Changing a nanobody against a Hymenobacter STAS/SEC14 domain protein

The target was a STAS/SEC14 domain-containing protein from Hymenobacter, possibly a single domain of it.

Target sequence: MSLPFTKEITYTSSALCNVVCHPDGYLRLDWKNARATSAEVRETYQQVAAALKRYGLRKILSIHDHRQPIPLDVQKWMTDEWIPSTVLATGWAYCAVVESHQPLTRLAVKAIISVSSQQLTFHYSSAVEEGIAWLRSHN

Starting nanobody (VHH), numbered sequentially along the chain: EVQLVESGGGLVQAGGSLGLSCSASGLDDLIFESGWYRQAPGKQREFVARIFFFGITQYADTVKGRFTISRDNAKNTVYLQMNSLKPEDTAVYYCSSEDENNKRYWGQGTLVTVSS

Modelled complex:
Amino acid sequence: MSLPFTKEITYTSSALCNVVCHPDGYLRLDWKNARATSAEVRETYQQVAAALKRYGLRKILSIHDHRQPIPLDVQKWMTDEWIPSTVLATGWAYCAVVESHQPLTRLAVKAIISVSSQQLTFHYSSAVEEGIAWLRSHN
Amino acid sequence: EVQLVESGGGLVQAGGSLGLSCSASGLDDLIFESGWYRQAPGKQREFVARIFFFGITQYADTVKGRFTISRDNAKNTVYLQMNSLKPEDTAVYYCSSEDENNKRYWGQGTLVTVSS
Repeated sequence: MSLPFTKEITYTSSALCNVVCHPDGYLRLDWKNARATSAEVRETYQQVAAALKRYGLRKILSIHDHRQPIPLDVQKWMTDEWIPSTVLATGWAYCAVVESHQPLTRLAVKAIISVSSQQLTFHYSSAVEEGIAWLRSHN
Repeated sequence: EVQLVESGGGLVQAGGSLGLSCSASGLDDLIFESGWYRQAPGKQREFVARIFFFGITQYADTVKGRFTISRDNAKNTVYLQMNSLKPEDTAVYYCSSEDENNKRYWGQGTLVTVSS
């Protein structure tokens, strides 16, 4: 048991995303409906990697329901660099993704999942509770 | 009716180059990805290359560095530039697209023969 806390801990909070460590053993990413530069999005993902490492977490719940489309250079960076390096540097194994209401965000996310599915086990979910249940079924 | 039509197949010497194209018509929905698969005689159809909606590309390991996929959105056309061709690249090449609703479409294929 690597999680000695009984309440959520906010690792970082910004206009773009809240990164929250949940006592059930996953990192929750609450993506907001905010426009951001590629650099701001990449910095957020570096904080996600740091949080996974700091708390020894293997699971992410990424909530995209209102998220703006991911810039193409960030999509490439995630698939080419960030996901492979983060998986190697941490024990990250499971990612539940709650789909966006925005079609372009959905297309971007599905592409990232398609390219990265050999490195992580993904679940593409229509609802937050479905994503949580799926993460709970994996240890 | 959605139609995908491949062209550009033919006979080429080993070490040579060949360009394939795939023209799409009748596609009403956003396209998640378009790409190429191939089937050699007596073998299963295998993935070659694809290009996603925003332009991310993915290649099979056997063609990486030699093949390049690209797209012209104005012409609804996807291209496969094949360089440094080898006899084992001989196959029928199929164009394929998947729309935003997970429906997949296939072309009828174009034969590529690479001679020694």

Every structure and binding outcome described here was computed, and none was measured.

Step 1. The first change was R50G in the binder's CDR2, where the arginine only grazed the target's S114. The variant ranked worse than the starting design, which remained the current lead. G50 had no consistent contact with the target. So little contact was lost that it hardly explains the result, though the arginine may have supported neighboring binder residues, or glycine may have made the backbone too flexible.

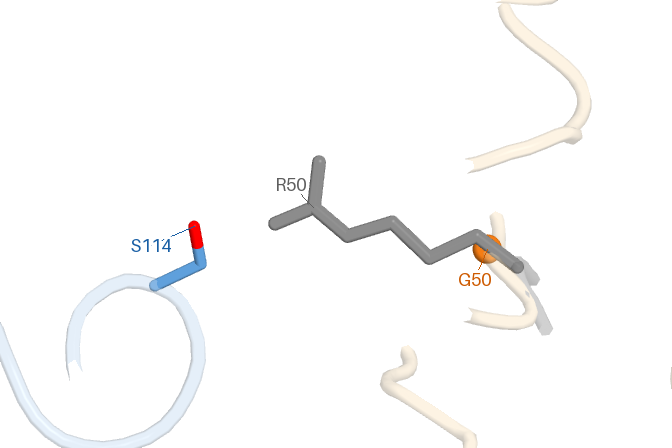
R50G near the target's S114, with the old side chain gray, the new one orange and target residues blue, as in all the close-ups. The close-ups each come from a single predicted structure, whose polar contacts are dashed; the text counts only contacts that most of the models share.

Step 2. F32N in CDR1 was combined with F54L in CDR2. F32 had rested on the target's L107, K110 and A111, and F54 on its Q75, L104 and A108. Predicted binding was much weaker, and both changes were dropped. The variant could not be placed reliably on the target. Putting a polar amide and a smaller aliphatic group where aromatic rings had been probably thinned the hydrophobic contact, but the cost could not be assigned to either change.

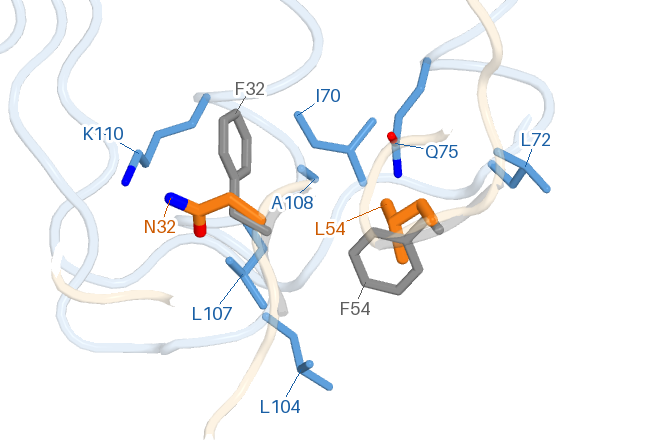
F32N and F54L laid onto the earlier design's pose, with target residues including Q75, L104, L107, A108 and K110.

Step 3. L30E replaced a CDR1 leucine that lay against the target's L107. This was computed to be strongly unfavorable, so the leucine stayed. No dependable binding arrangement emerged. A carboxylate pressed against a leucine gives up water without gaining a polar partner, which likely explains why glutamate suited this spot so poorly.

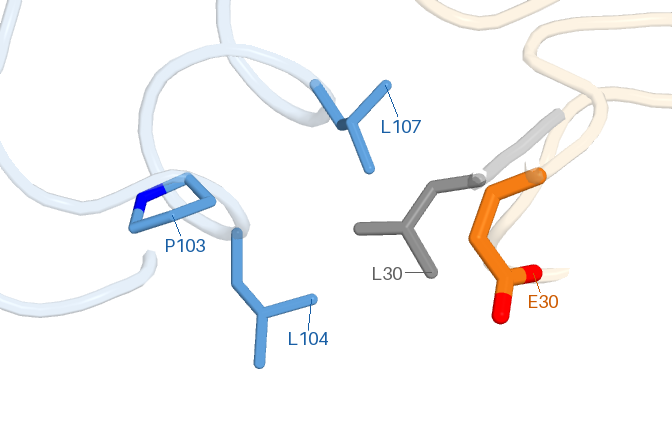
L30E beside the target's P103, L104 and L107.

Step 4. Next came F32I with F52L. The binder's F32 covered L107, K110 and A111 on the target, while F52, in CDR2, covered A111, S114 and V115. The pair ranked far worse and was set aside. Its position on the target was uncertain. Both replacements were still hydrophobic, which suggested that size or shape mattered at one or both sites.

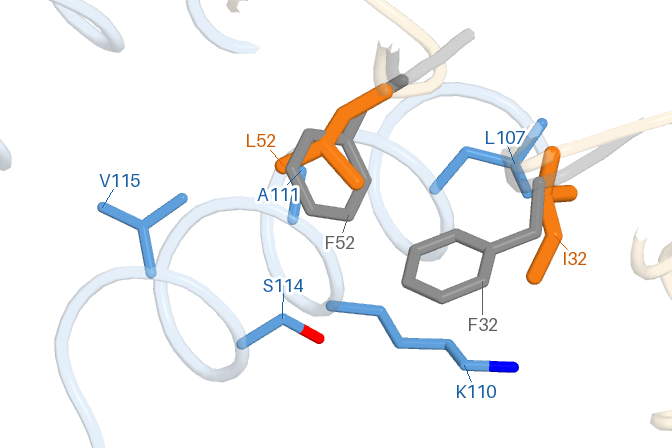
F32I and F52L laid onto the earlier design's pose, with the target's L107, K110, A111, S114 and V115.

Step 5. I56L changed a CDR2 isoleucine that touched the target's L72, Q75 and K76. Predicted binding was much stronger, and this variant became the current lead. L56 kept Q75 and K76, left L72, and reached A111 and V115. Nearby, the binder's F54 traded its contact with Q75 for one with P69. Leucine has the same atoms as isoleucine but branches one carbon farther from the backbone. That shape apparently let it bridge the helical stretch carrying Q75 and K76 and the one carrying A111 and V115.

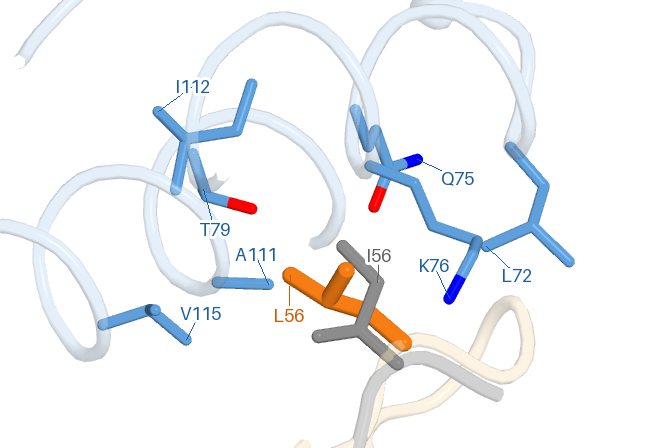
I56L among target residues including L72, Q75, K76, A111 and V115.

Step 6. Q58T shortened a CDR2 residue that leaned on the target's V115. It ranked worse than the current lead and was not kept. T58 still touched V115, but the binder's L56 lost Q75 and A111, and F54 moved from P69 back to Q75. The shorter, branched side chain may have shifted how the loop sat, partly undoing the arrangement seen in step 5.

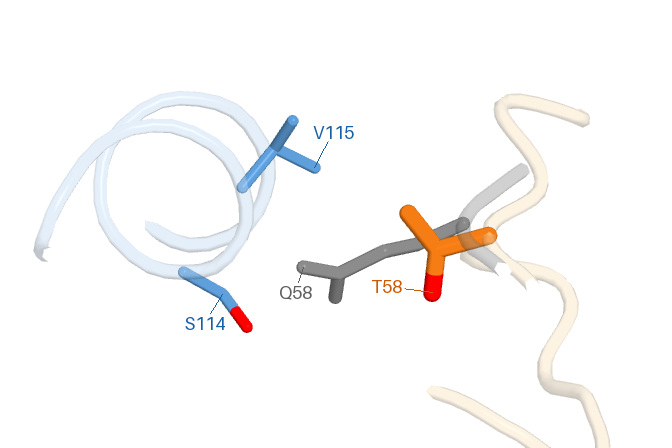
Q58T next to the target's S114 and V115.

Step 7. F32L was tried alone, replacing the CDR1 ring that met the target's L107, K110 and A111. Predicted binding was essentially unchanged, and the current lead kept F32. The leucine held on to L107 and K110 but not A111. In CDR3, the binder's N102 lost its hydrogen bond to K110, while E100 gained a backbone hydrogen bond with that same lysine. Position 32 therefore did not seem to need an aromatic ring, perhaps because leucine still covered L107 and the hydrocarbon part of K110.

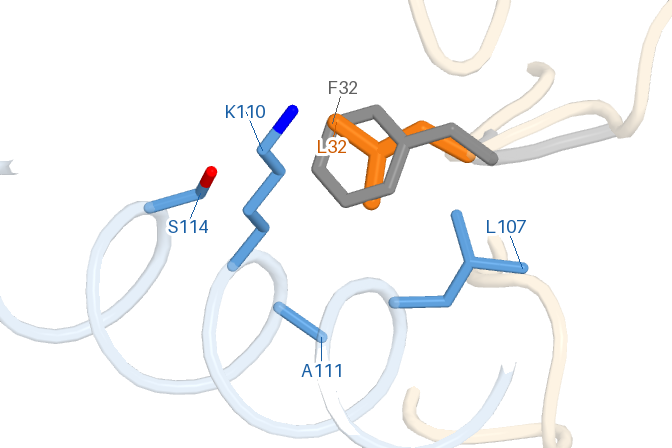
F32L with the target's L107, K110, A111 and S114.

Step 8. F54L and L56V were made together in CDR2. In the current lead, F54 contacted the target's P69, L104 and A108, and L56 contacted Q75, K76, A111 and V115. The combination was computed to be highly unfavorable and was discarded. The prediction did not settle on a trustworthy pose. Shrinking both side chains plausibly left gaps between the loop and the helices, although their separate effects remained unknown.

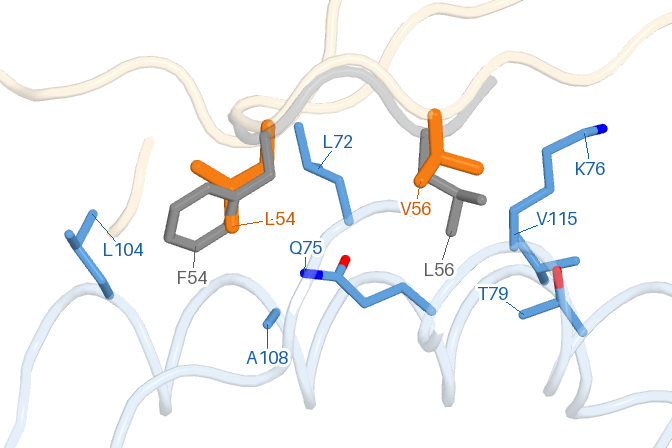
F54L and L56V with target residues including Q75, K76, L104, A108 and V115.

Step 9. L56V was then paired with N102K in CDR3. The binder's L56 spanned Q75, K76, A111 and V115 on the target, and N102 was hydrogen-bonded to K110. This variant ranked far worse, leaving the current lead in place. It too lacked a reliable placement. Valine is shorter than leucine and branches close to the backbone, like the original isoleucine, so it may have been unable to bridge the helices. The new lysine could also have been repelled by the target's K110. Either change, or both, could have been responsible.

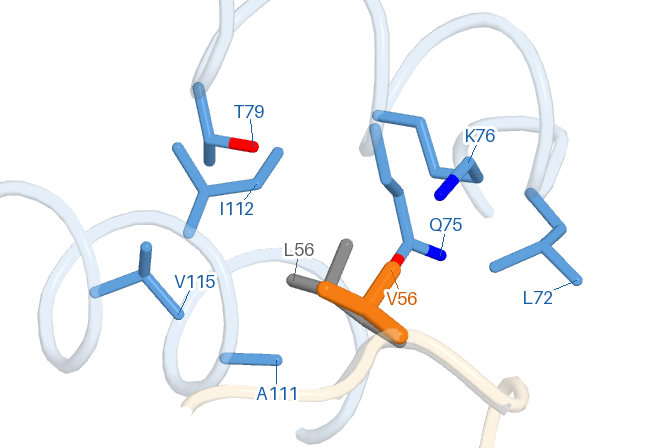
L56V laid onto the earlier design's pose, with target residues including Q75, K76, A111 and V115.

Step 10. F52I replaced the CDR2 phenylalanine lying over the target's A111, S114 and V115. Predicted binding became much weaker, and F52 was retained. Where the variant would sit was unclear. Those target side chains are small, and a broad, flat ring probably covered them in a way that a compact, branched one could not. This fitted step 4, where leucine occupied position 52, although that variant carried another change as well.

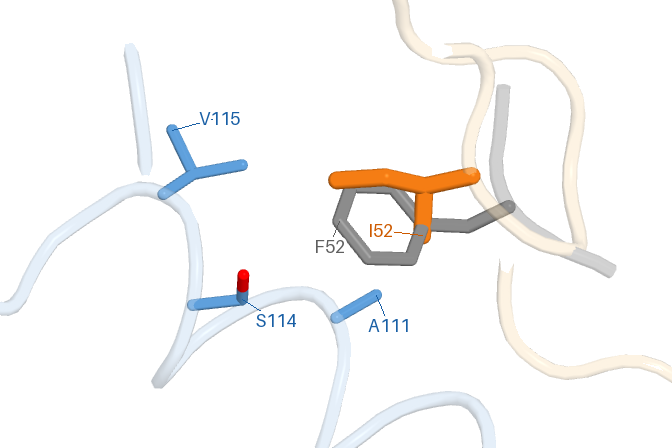
F52I facing the target's A111, S114 and V115.

Step 11. F54P put proline into CDR2 in place of the ring that touched the target's P69, L104 and A108. It ranked far worse and was not carried forward. P54 contacted Q75 and A108, but no longer P69 or L104. Proline offers much less hydrophobic surface and restricts the backbone, so both lost packing and an altered loop shape were plausible causes.

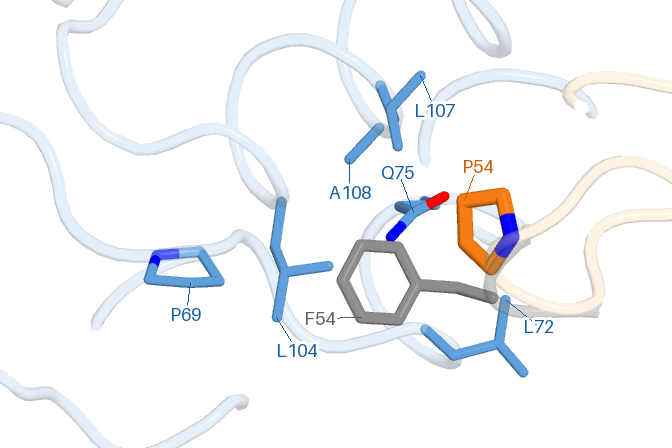
F54P with target residues including P69, Q75, L104 and A108.

Step 12. F53Y added a hydroxyl to the CDR2 ring resting on the target's L104 and L107. The change was computed to be favorable, and it joined I56L in the current lead. Y53 rested on the same leucines and showed no new hydrogen bond to the target, so the contacts did not explain the gain. One possibility was that the ring kept its hydrophobic packing while the hydroxyl faced water.

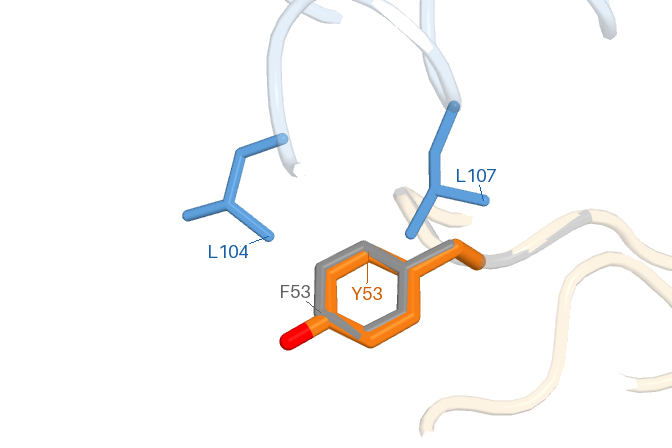
F53Y against the target's L104 and L107.

Step 13. D28T changed a CDR1 aspartate that had no lasting contact with the target. The variant ranked about level with the current lead, which kept D28. T28 also stayed out of contact. Removing a negative charge here seemed to matter little, as might be expected away from the binding surface.

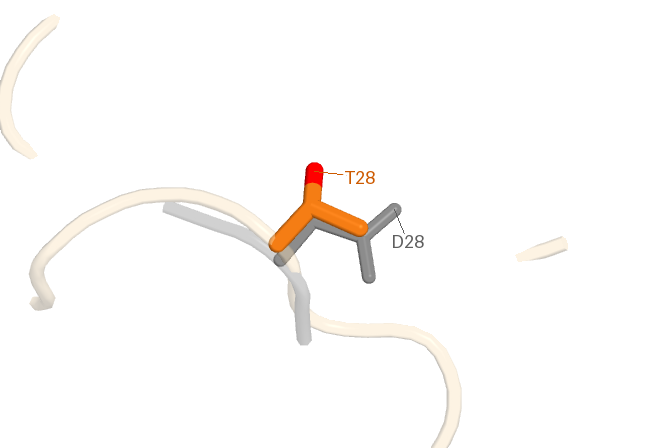
D28T, with no target residue close enough to be drawn.

Step 14. G55L introduced a side chain at a CDR2 glycine that just brushed the target's L72. Predicted binding was far weaker, so the glycine stayed. L55 itself still only brushed L72, and the neighboring L56 gained a contact with it. These contacts gave no clear reason for the drop. Glycine can adopt backbone angles that strain other residues, and the turn between F54 and L56 may have depended on that freedom.

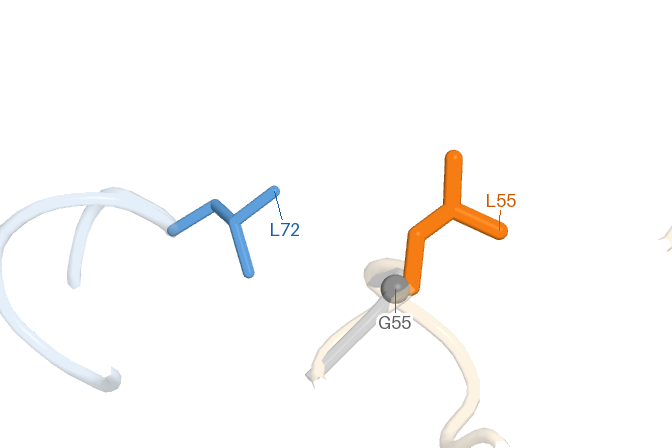
G55L near the target's L72.

Step 15. F32L returned, this time with E100D in CDR3. The binder's F32 lay on the target's L107, K110 and A111, while E100 made only glancing contact with L107. The pair was computed to be roughly neutral and was not adopted. L32 again kept L107 and K110. D100 packed against R106 and L107, formed salt bridges with R106 and K110, and made a backbone hydrogen bond with K110. The binder's L30 also reached P103, while N102 lost its hydrogen bond. Salt bridges near the surface often barely repay the cost of displacing water, which may be why the richer contacts brought no predicted gain.

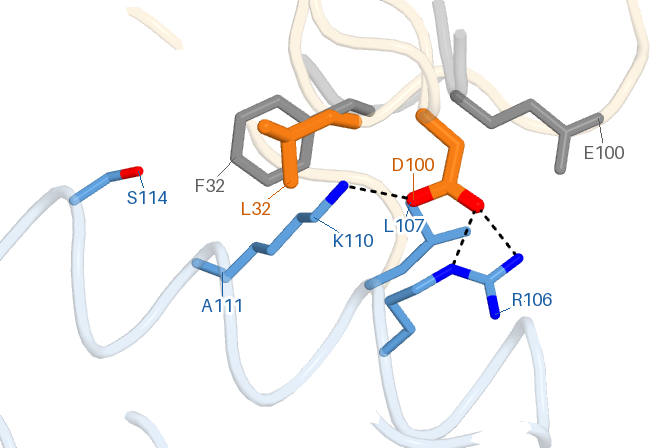
F32L and E100D with the target's R106, L107, K110, A111 and S114.

Step 16. F54Y added a hydroxyl to the CDR2 phenylalanine that met the target's P69, L104 and A108. The result ranked worse, and the current lead kept F54. Y54 still packed on L104 and A108 and made a hydrogen bond to the backbone of L104, but it lost P69. The hydroxyl may have repositioned the ring, with the new bond failing to make up for the lost packing. The same substitution thus had opposite predicted effects at adjacent positions 53 and 54.

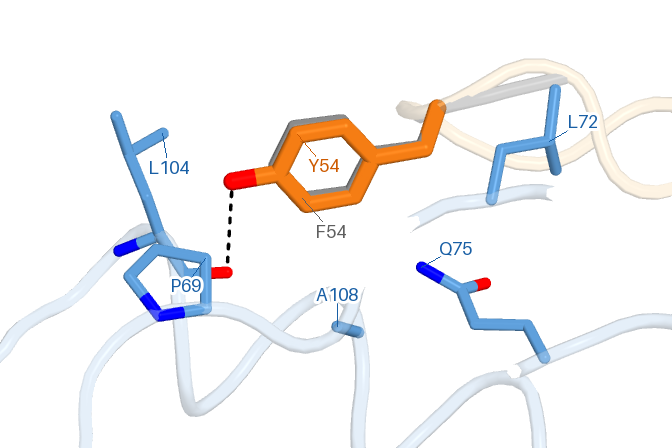
F54Y with target residues including P69, L104 and A108.

Step 17. F32L was combined with its CDR1 neighbor E33S. F32 touched the target's L107, K110 and A111, whereas E33 had no regular target contact. Predicted binding was stronger, and both changes entered the current lead. L32 packed on L107 and K110, and S33 stayed out of contact. The binder's E100 gained a salt bridge with R106 and a backbone hydrogen bond with K110, while N102 lost its bond to K110. Since F32L had been neutral in step 7, E33S may have helped indirectly, perhaps by letting the loops settle differently. It was never tried alone, however, so the gain could be credited only to the pair.

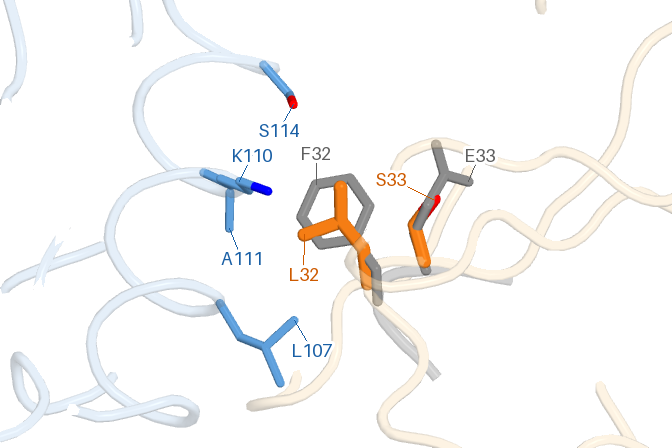
F32L and E33S with the target's L107, K110, A111 and S114.

Step 18. E100D shortened the CDR3 glutamate, which now had a salt bridge with the target's R106 and a backbone hydrogen bond with K110. The ranking hardly moved, and E100 was kept. D100 preserved both interactions, added a salt bridge with K110, and packed against R106 and L107. As in step 15, more contacts did not mean stronger predicted binding. Either acidic residue seemed adequate beside this positively charged patch.

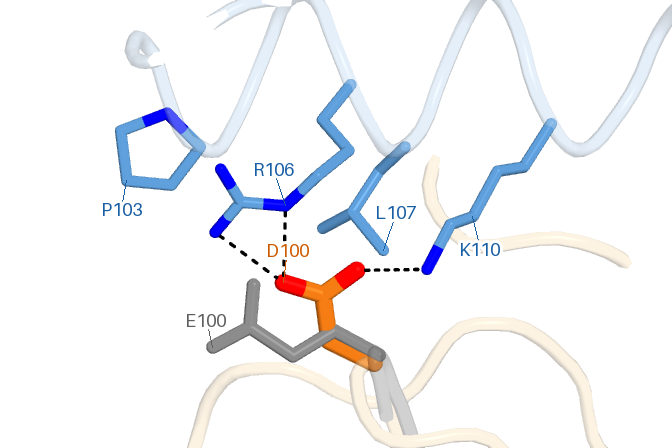
D100 replacing E100 beside the target's P103, R106, L107 and K110.

The best design overall was the one from step 17, carrying F32L, E33S, F53Y and I56L. It ranked far better than the start, and its interface was predicted with confidence.

Final sequence: EVQLVESGGGLVQAGGSLGLSCSASGLDDLILSSGWYRQAPGKQREFVARIFYFGLTQYADTVKGRFTISRDNAKNTVYLQMNSLKPEDTAVYYCSSEDENNKRYWGQGTLVTVSS

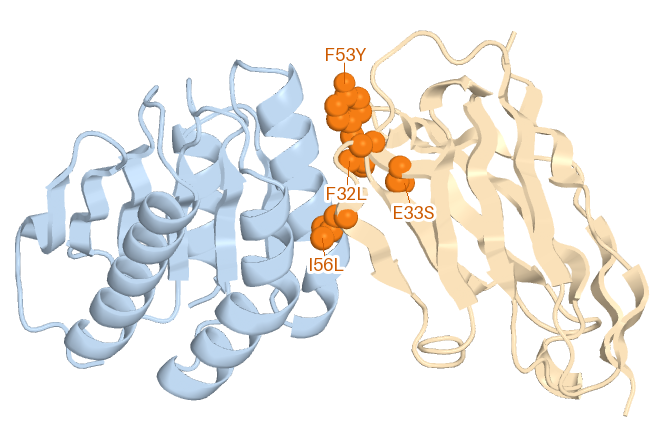
The whole final complex, with the target pale blue, the binder pale orange and the side chains that differ from the start shown as orange spheres.

For this target, the predictions favored well-fitted hydrophobic side chains along the helical surface from L104 to V115, with CDR2 carrying most of the interface. On the binder, that meant phenylalanine at 52 over the target's A111, S114 and V115, tyrosine at 53 on L104 and L107, and phenylalanine at 54 against P69, L104 and A108. Leucine at 56, bridging Q75 and K76 to A111 and V115, gave the largest predicted gain. Glutamine was preferred to threonine at 58 beside V115. In CDR1, the predictions favored leucine at 30 on L107 and accepted phenylalanine or leucine at 32, with leucine ranking best when accompanied by S33. Either glutamate or aspartate at 100 suited the target's R106 and K110.

The predictions argued against a negative charge at 30, smaller aliphatic residues at 52, proline or tyrosine at 54, a bulky residue in place of G55, and glycine in place of R50. Leucine at 54 and valine at 56 were suspect too, though they appeared only alongside other changes. Overall, the predictions favored getting the shape of the hydrophobic contacts right over adding hydrogen bonds or salt bridges.